Mutational analysis of a minibinder against a Fructilactobacillus DsbA family protein

The starting design is an 88-residue helical minibinder that lays its third helix across the helices and strands of its target, a DsbA family protein from Fructilactobacillus. Nothing here is measured: all structures and effects on binding are computed predictions.

Target sequence: MFEVYLFVNPACLKCLNSEREVTKVTEKLNCKVCLRFIPFISLGSINEANLLHIDSYQMTIDYKAALYQGGKKGRQFLQLIQELTLVKKRNYNDELAYHAALAVNLDLDMFKEDRLSSMVKENVSSDQKLVQEMGITNHDSLVMFDCNSSEHGVLVEKINNSQLKELFSDVINRNSFYNLKKLPNLRVL

Starting design: DIKELMEELFELFEKSKDLDEKLEILKEIVEIIFKYGNISPRRRLRLNHLFQDFQRSLRRGRASENIAEELREFYDDFFDYFFRKNRR

Backbone model:
């Protein structure tokens, strides 16, 4: 079993591309994979996104609310609102959020209730504390564990598509903790 | 004193029949482990999401024995770390 964590800024188009690639390659693995997208946001990044009319904080809140209805549905919700705002250039508002929620088959009443809850705000805060404690300094960073062979994992900061393909190619071909060529931005956890 | 507090919290968590009460107790347990525990990066990631997974089970009107068992594993590791060091 592998655990894969991708740290993402909802306002970042590169993160959307990484999310899609990680989803694609993990579906090809012959083993069980636990995949989670963890928000990485800061006050500075929120203010920067707002200048571009991208409400990254509300997108993060809504993503965490969608997760209450399932991990896969939550990830699909996040990718859809990122497509609509970052690619289609629509303003993020309640109408867009409700449209996306229905499109990925969320219970809309539950979603409306959860996105206003203190629990979702606390979960966002907890994710940011985790980011700080693990020393993760960039969005678009990946953490992976091979749960069968080692307690230790790898962190790759600012991962790109070729690094993703290389990393998961070794997983597909070797099924063990890897004769990795050390990526220049990789460290052991 | 932290040992006594954790033992009391875990006992209250297991005895409680109210899921909202269990969530509040779990939140305290998780916060103490994060503040005072020397747990691995993998266990930090899993513990962060264990609390959120329990909230999801509550929202769906179900309790999960798997969450309680996983929390017991974190408690045992934390407990061994404190007790083994303090006994020596």
């Amino acid at each position: 079993m592998f655990e894969v964590y991708l740290f993402v800024n909802p306002a970042c188009l590169k993160c959307l591309n990484s999310e899609r690639e990680v989803t694609k390659v993990t579906e090809k693995l012959n083993c069980k994979v636990c995949l989670r997208f963890i928000p990485f946001i800061s006050l500075g990044s929120i203010n920067e996104a707002n200048l571009l009319h991208i409400d990254s904080y509300q997108m993060t809140i809504d993503y965490k609310a969608a997760l209450y209805q399932g991990g896969k549905k939550g990830r699909q919700f996040l990718q859809l609102i990122q497509e609509l705002t970052l690619v289609k250039k629509r303003n993020y508002n309640d109408e867009l959020a409700y449209h996306a929620a229905l499109a990925v088959n969320l219970d809309l009443d539950m979603f409306k209730e959860d996105r206003l809850s203190s629990m979702v705000k606390e979960n966002v805060s907890s994710d940011q504390k985790l980011v700080q404690e693990m020393g993760i300094t960039n969005h678009d960073s990946l953490v992976m564990f091979d749960c069968n062979s080692s307690e230790h994992g790898v962190l790759v900061e600012k991962i790109n598509n070729s690094q993703l393909k290389e990393l998961f190619s070794d997983v597909i071909n070797r099924n063990s903790f890897y004769n990795l060529k050390k990526l220049p931005n990789l460290r052991v956890l | 004193d932290i040992k006594e507090l954790m033992e009391e919290l875990f006992e209250l968590f297991e005895k409680s029949k109210d899921l909202d009460e269990k969530l509040e107790i779990l939140k305290e347990i998780v916060e103490i482990i994060f503040k005072y525990g020397n747990i691995s990066p993998r266990r930090r990631l899993r513990l962060n999401h264990l609390f959120q997974d329990f909230q999801r089970s509550l929202r769906r009107g179900r309790a999960s024995e798997n969450i309680a068992e996983e929390l017991r594993e974190f408690y045992d590791d934390f407990f061994d770390y404190f007790f083994r060091k303090n006994r020596r």

Near the beginning of helix 3, binder Leu45 lies among target Tyr5, Leu130, Met134 and Phe145. Further along, binder Asn48, Gln52 and Gln55 form hydrogen bonds, while arginines at both ends pair with acidic target residues. Helix 2 contributes a salt bridge from Lys27 to target Glu122. Each candidate is made from, and compared with, the best design so far, called the parent. All mutations are in the binder.

1. If leucine is put in place of Arg42 and threonine in place of Arg60, predicted binding is comparable to the parent's. Leu42 gives up a salt bridge to target Glu3 and contact with Cys147, but keeps Phe145 and reaches His152. Thr60 loses the hydrogen bonds to the backbone of target Tyr68 and Gln69. Either these arginine contacts matter little or gains offset losses. The starting design remains the parent.

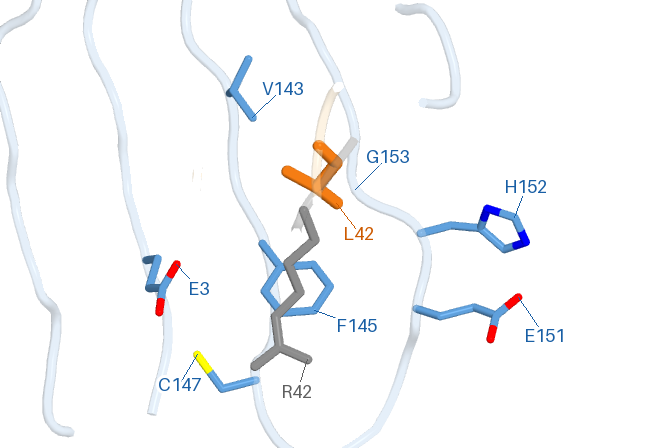
Leucine in place of Arg42 near target Glu3, Phe145 and His152, with the old side chain gray, the new one orange and target residues blue. Each close-up shows one of several predicted models, with close polar atoms joined by dashes; the description keeps to bonds found in a majority of the models.

2. When histidine replaces Leu45 and glutamine replaces His49, predicted binding should weaken. His45 hydrogen-bonds to target Asp127 and still meets Leu130, but leaves Tyr5, Met134 and Phe145. Gln49 keeps none of the histidine's contacts with target Tyr5, Arg36 and Ile38, and the binder shifts. Polar side chains probably suit this largely hydrophobic surface poorly. Neither mutation is kept.

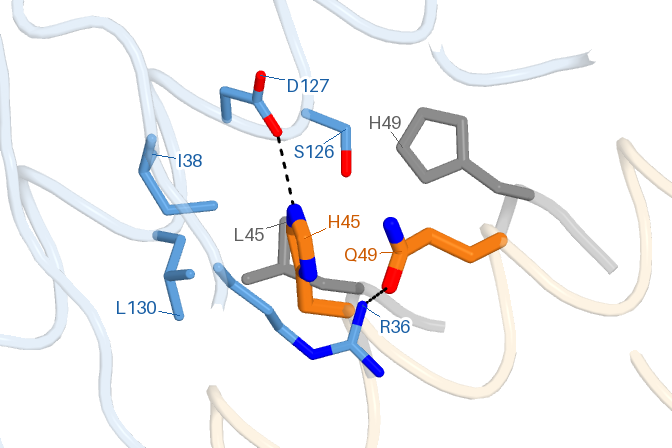
Histidine in place of Leu45 and glutamine in place of His49 near target Ile38, Asp127 and Leu130, with the old binder laid onto the new pose.

3. The variant with tyrosine in place of Arg42 and histidine in place of Gln52 is predicted to bind less tightly than the parent. Tyr42 retains only target Phe145. His52 stays against target Asn123 but loses the hydrogen bonds to Lys64 and Asp127. A glutamine amide can donate and accept hydrogen bonds at once, and its loss is a plausible cause, although the mutations are not separated. The parent stands.

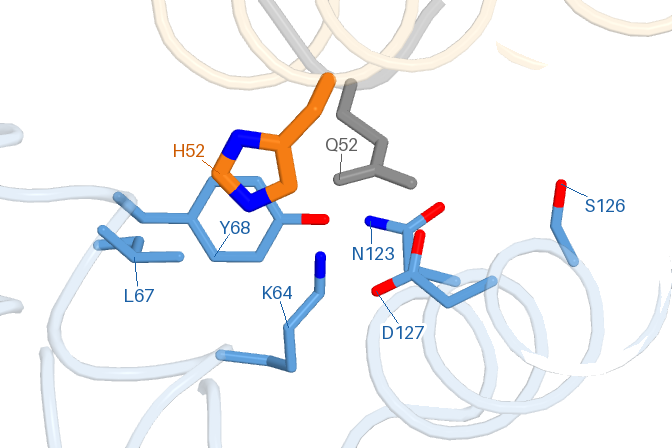
Histidine in place of Gln52 near target Lys64, Asn123 and Asp127.

4. Glutamate in place of Leu45, with tryptophan in place of Arg60, is expected to destabilize the complex greatly. The variant cannot be placed reliably on the target, so its contacts are unknown. Burying a carboxylate in the hydrophobic site of Leu45 would be costly, though the bulky tryptophan may contribute. Both mutations are discarded.

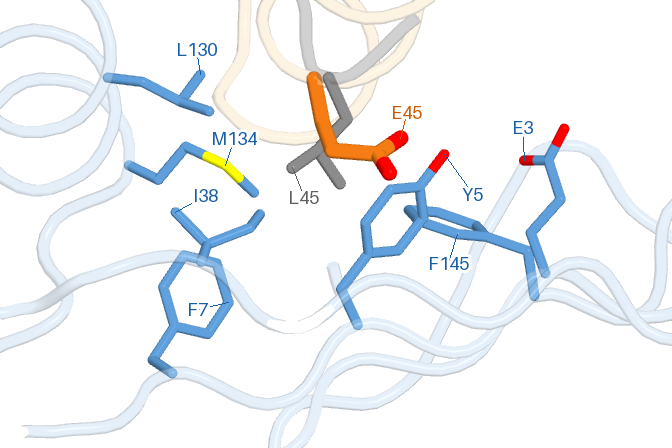
Glutamate in place of Leu45 near target Tyr5, Leu130, Met134 and Phe145, with the variant laid onto the earlier design's pose.

5. If valine is put in place of both Leu45 and Asn48, binding is likely to be similar in the model. Val45 misses target Phe145 but still reaches Tyr5, Leu130 and Met134. Val48 keeps target Leu130 without the hydrogen bonds to Ser126 and Asp127. Hydrophobic character thus seems more important than exact size at position 45. The parent is unchanged.

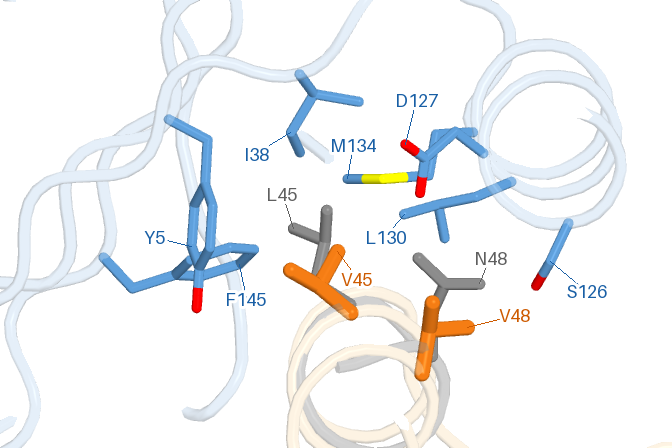
Valine in place of Leu45 and Asn48 near target Tyr5, Asp127, Leu130 and Met134.

6. With isoleucine in place of Gln52, lysine in place of Arg56 and glutamine in place of Arg60, the modelled interaction weakens. Ile52 exchanges the hydrogen bonds to target Lys64 and Asp127 for nonpolar contact with Leu67 and Tyr68. Lys56 preserves contact with target Tyr68, whereas Gln60 disengages. As in candidate 3, the missing Gln52 hydrogen bonds are a likely factor. None is retained.

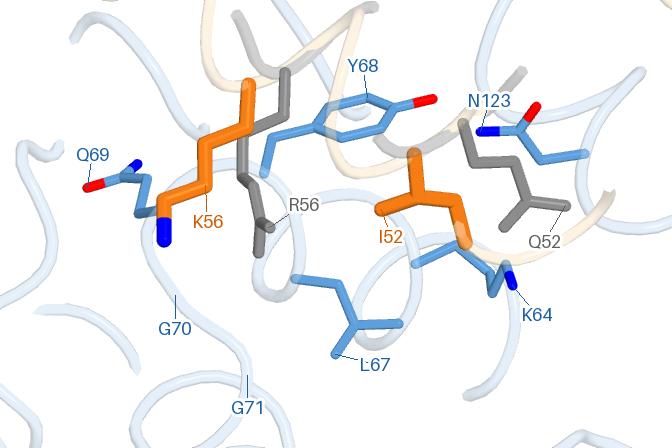
Isoleucine in place of Gln52 and lysine in place of Arg56 near target Lys64, Leu67 and Tyr68.

7. The variant with proline in place of Asp53 and glutamate in place of Arg60 has lower predicted affinity than the parent. Pro53 loses the salt bridge to target Arg36 and only grazes Tyr68, while Glu60 finds no lasting partner. The salt bridge from binder Lys27 to target Glu122 also disappears. Proline lacks a backbone amide hydrogen and may distort helix 3. The parent stays.

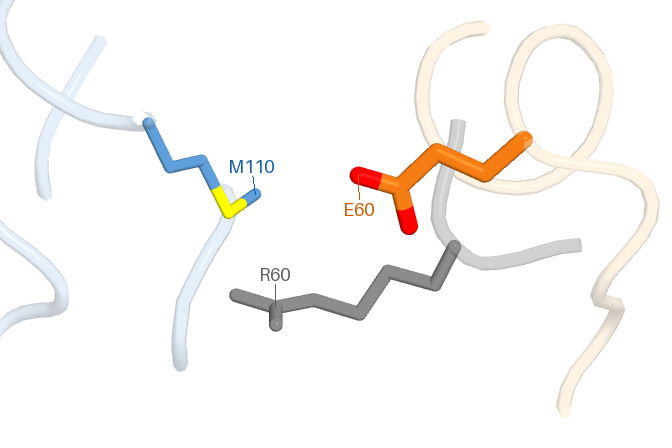
Glutamate in place of Arg60 with target Met110, the old binder laid onto the new pose.

8. Aspartate in place of Arg42, lysine in place of Arg44 and asparagine in place of Arg60 leave predicted stability about unchanged. Asp42 loses target Glu3 but hydrogen-bonds to His152 and the Gly153 backbone. Lys44 preserves the salt bridge to target Glu133, and Asn60 still bonds to the Tyr68 backbone. Position 42 apparently tolerates even charge reversal when other contacts are available. The mutations are not carried forward.

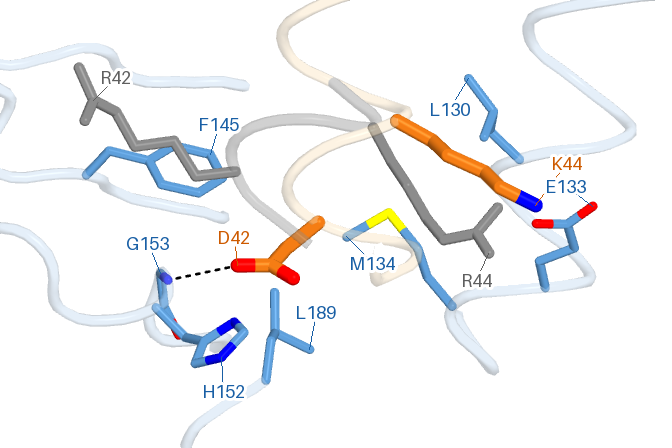
Aspartate in place of Arg42 and lysine in place of Arg44 near target Glu133, His152 and Gly153.

9. If arginine is put in place of Val30 and leucine in place of Arg42, predicted binding improves. Arg30, on helix 2, brushes target Asn123 and Ser126, where valine made no stable contact. Leu42 again lies against target Phe145 and His152, and binder Leu45 trades Phe145 for Phe7 and Val143. Leu42 brought no net gain in candidate 1, which suggests a role for Arg30, but its light contacts explain little. This candidate becomes the parent.

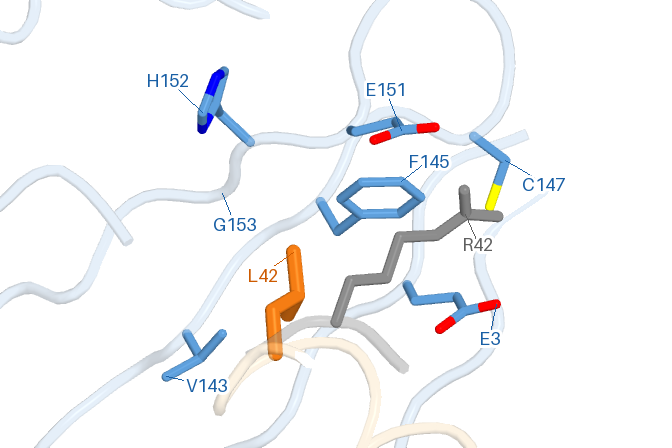
Leucine in place of Arg42 near target Val143, Phe145 and His152.

10. When phenylalanine replaces Arg44, arginine replaces Asn48 and glutamine replaces Arg56, predicted binding should weaken sharply. Phe44 loses the salt bridge to target Glu133 and makes only glancing contact. Arg48 keeps target Ser126 and Leu130 but not Asp127, and Gln56 stays against Tyr68. Leaving the target's Glu133 without its charged partner may be the main cost. All three are set aside.

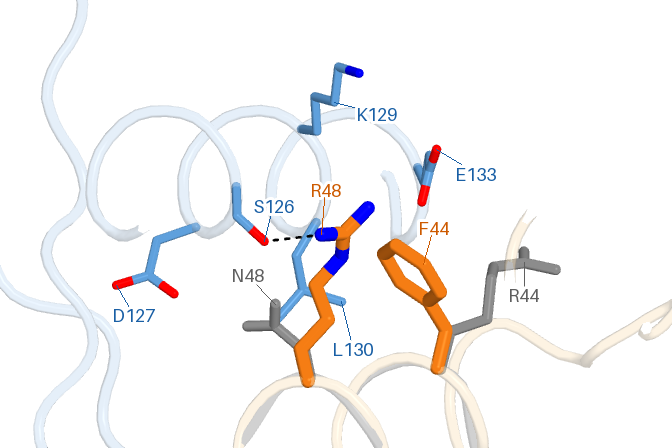
Arginine in place of Asn48 and phenylalanine in place of Arg44 near target Ser126, Leu130 and Glu133.

11. The variant with leucine in place of Ile39, arginine in place of Asn48 and methionine in place of His49 is predicted to bind more tightly than the parent. Loop position 39 stays clear of the target. Arg48 again gives up target Asp127, but now joins Arg44 in pairing with Glu133. Met49 lies along target Arg36 and Ile38, and binder Arg30 takes over the Glu122 salt bridge from Lys27. The contrast with candidate 10 suggests that Arg48 depends on its neighbors, though no mutation is isolated. All three pass into the new parent.

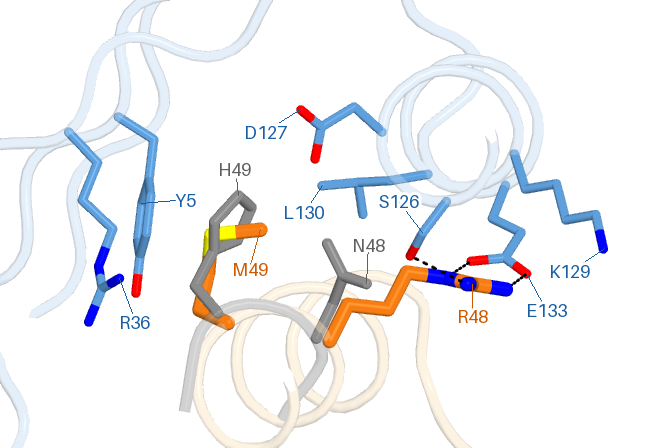
Methionine in place of His49 and arginine in place of Asn48 near target Arg36, Ser126 and Glu133.

12. Phenylalanine in place of Leu19, with glutamine in place of Arg56, leaves the modelled complex about as stable as before. Phe19, on helix 2, just reaches target Met119, which binder Arg59 no longer contacts. Gln56 maintains contact with target Tyr68, so positive charge seems dispensable there. The parent is retained.

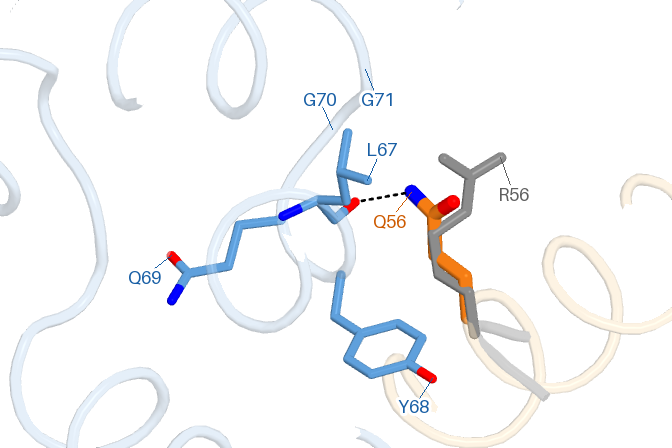
Glutamine in place of Arg56 near target Leu67 and Tyr68.

13. If tyrosine is put in place of Arg30 and asparagine in place of Gln55, predicted binding is much poorer. Tyr30 loses the salt bridge to target Glu122, and its recovery by binder Lys27 evidently does not compensate. Asn55, one methylene shorter than glutamine, touches target Met119 but loses the hydrogen bonds to Glu122 and Asn123. Both charge and reach may matter here. Neither mutation is kept.

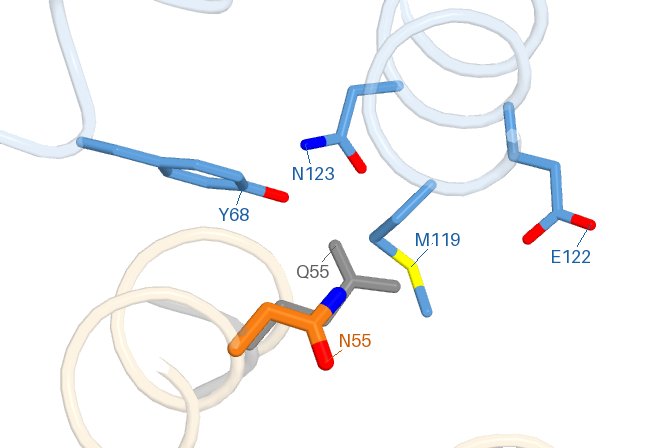
Asparagine in place of Gln55 near target Met119, Glu122 and Asn123.

14. When phenylalanine replaces Arg44 and lysine replaces Ile67, the complex is expected to weaken. Position 67, on helix 4, contacts the target in neither form. Phe44 rests against target Glu133 without a salt bridge, and binder Arg46 loses its pairing with target Glu3. Together with candidates 8 and 10, this points to a preference for positive charge at position 44. The parent stands.

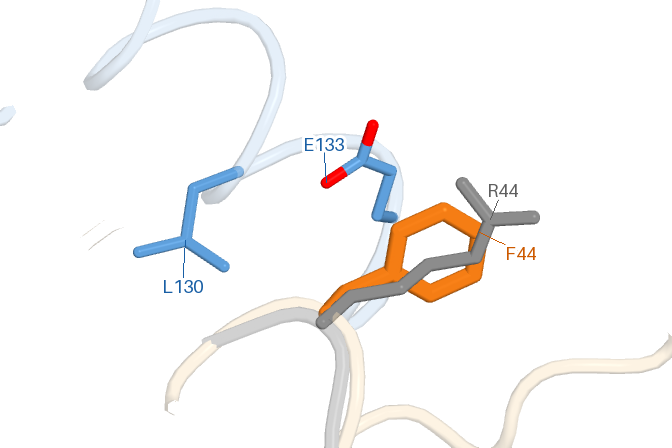
Phenylalanine in place of Arg44 near target Leu130 and Glu133.

15. The variant with alanine in place of Leu23 and valine in place of Lys27 has higher predicted affinity than the parent. These smaller helix 2 residues keep their respective contacts with target Met119 and Glu122. Binder Leu19 now reaches Met119 too, and binder Gln52 adds a hydrogen bond to the target's Asn123 backbone. Reduced bulk may let the binder settle closer, although Arg56 now approaches the like charge of target Lys64. This candidate becomes the parent.

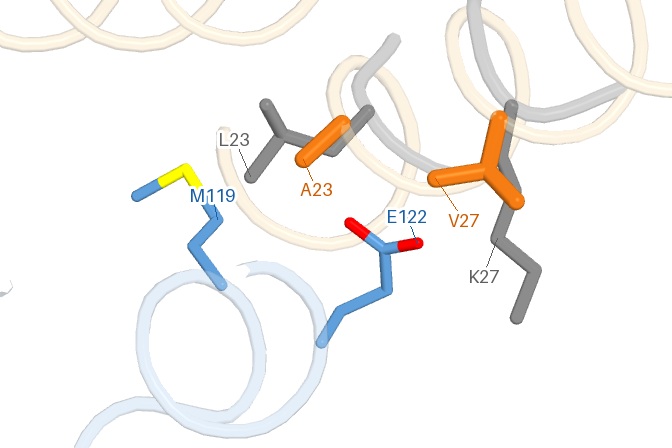
Alanine in place of Leu23 and valine in place of Lys27 near target Met119 and Glu122.

16. Aspartate in place of Glu11, lysine in place of Arg46 and glutamine in place of Arg56 leave predicted stability essentially unchanged. Position 11, on helix 1, remains outside the interface. Lys46 keeps target Phe145 but loses the Glu3 salt bridge. Gln56 removes a positive charge near target Arg36 and Lys64, keeping Tyr68 but losing Leu67. These effects may cancel, and the parent is retained.

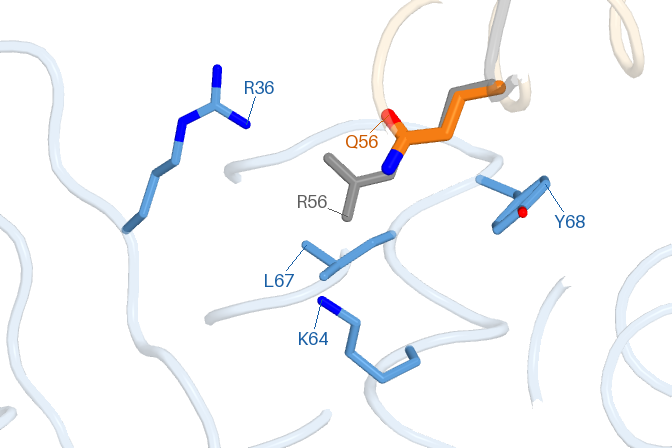
Glutamine in place of Arg56 near target Arg36, Lys64, Leu67 and Tyr68.

The best design overall is candidate 15, which combines Ala23, Val27, Arg30, Leu39, Leu42, Arg48 and Met49. Its interface is modelled with confidence, and it is predicted to bind far better than the starting design.

Final design: DIKELMEELFELFEKSKDLDEKAEILVEIREIIFKYGNLSPLRRLRLRMLFQDFQRSLRRGRASENIAEELREFYDDFFDYFFRKNRR

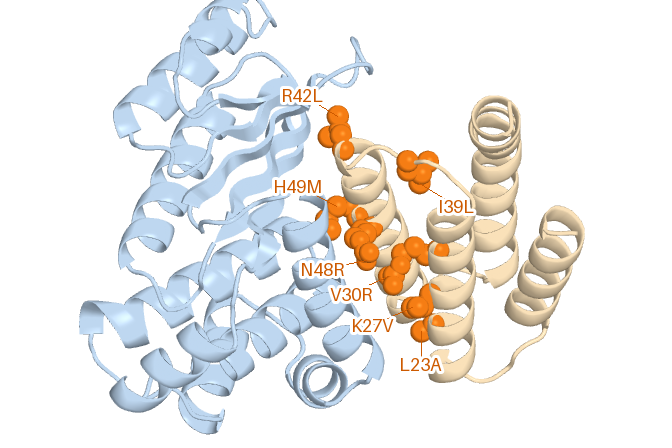
The whole final complex, with the target pale blue, the binder pale orange and side chains that differ from the start shown as orange spheres.

Because mutations were made in groups, individual preferences are inferences. The predictions favor a hydrophobic residue at binder position 45, leucine or valine, facing target Tyr5, Leu130 and Met134, with leucine at 42 and methionine at 49 as suitable neighbors. They favor positive charge at 44, supported by arginine at 48, for target Glu133, and arginine at 30 for target Glu122. Glutamine suits 52, between target Lys64 and Asp127, and 55, beside target Asn123. Small nonpolar residues suit 23 and 27. Binder Asp53 and Arg59 supply further salt bridges, though Arg59 was never varied, while positions 42 and 56 accept several chemistries. The predictions argue against polar or acidic residues at 45, phenylalanine at 44, proline within helix 3, and replacements that forfeit the polar contacts of positions 30, 52 and 55.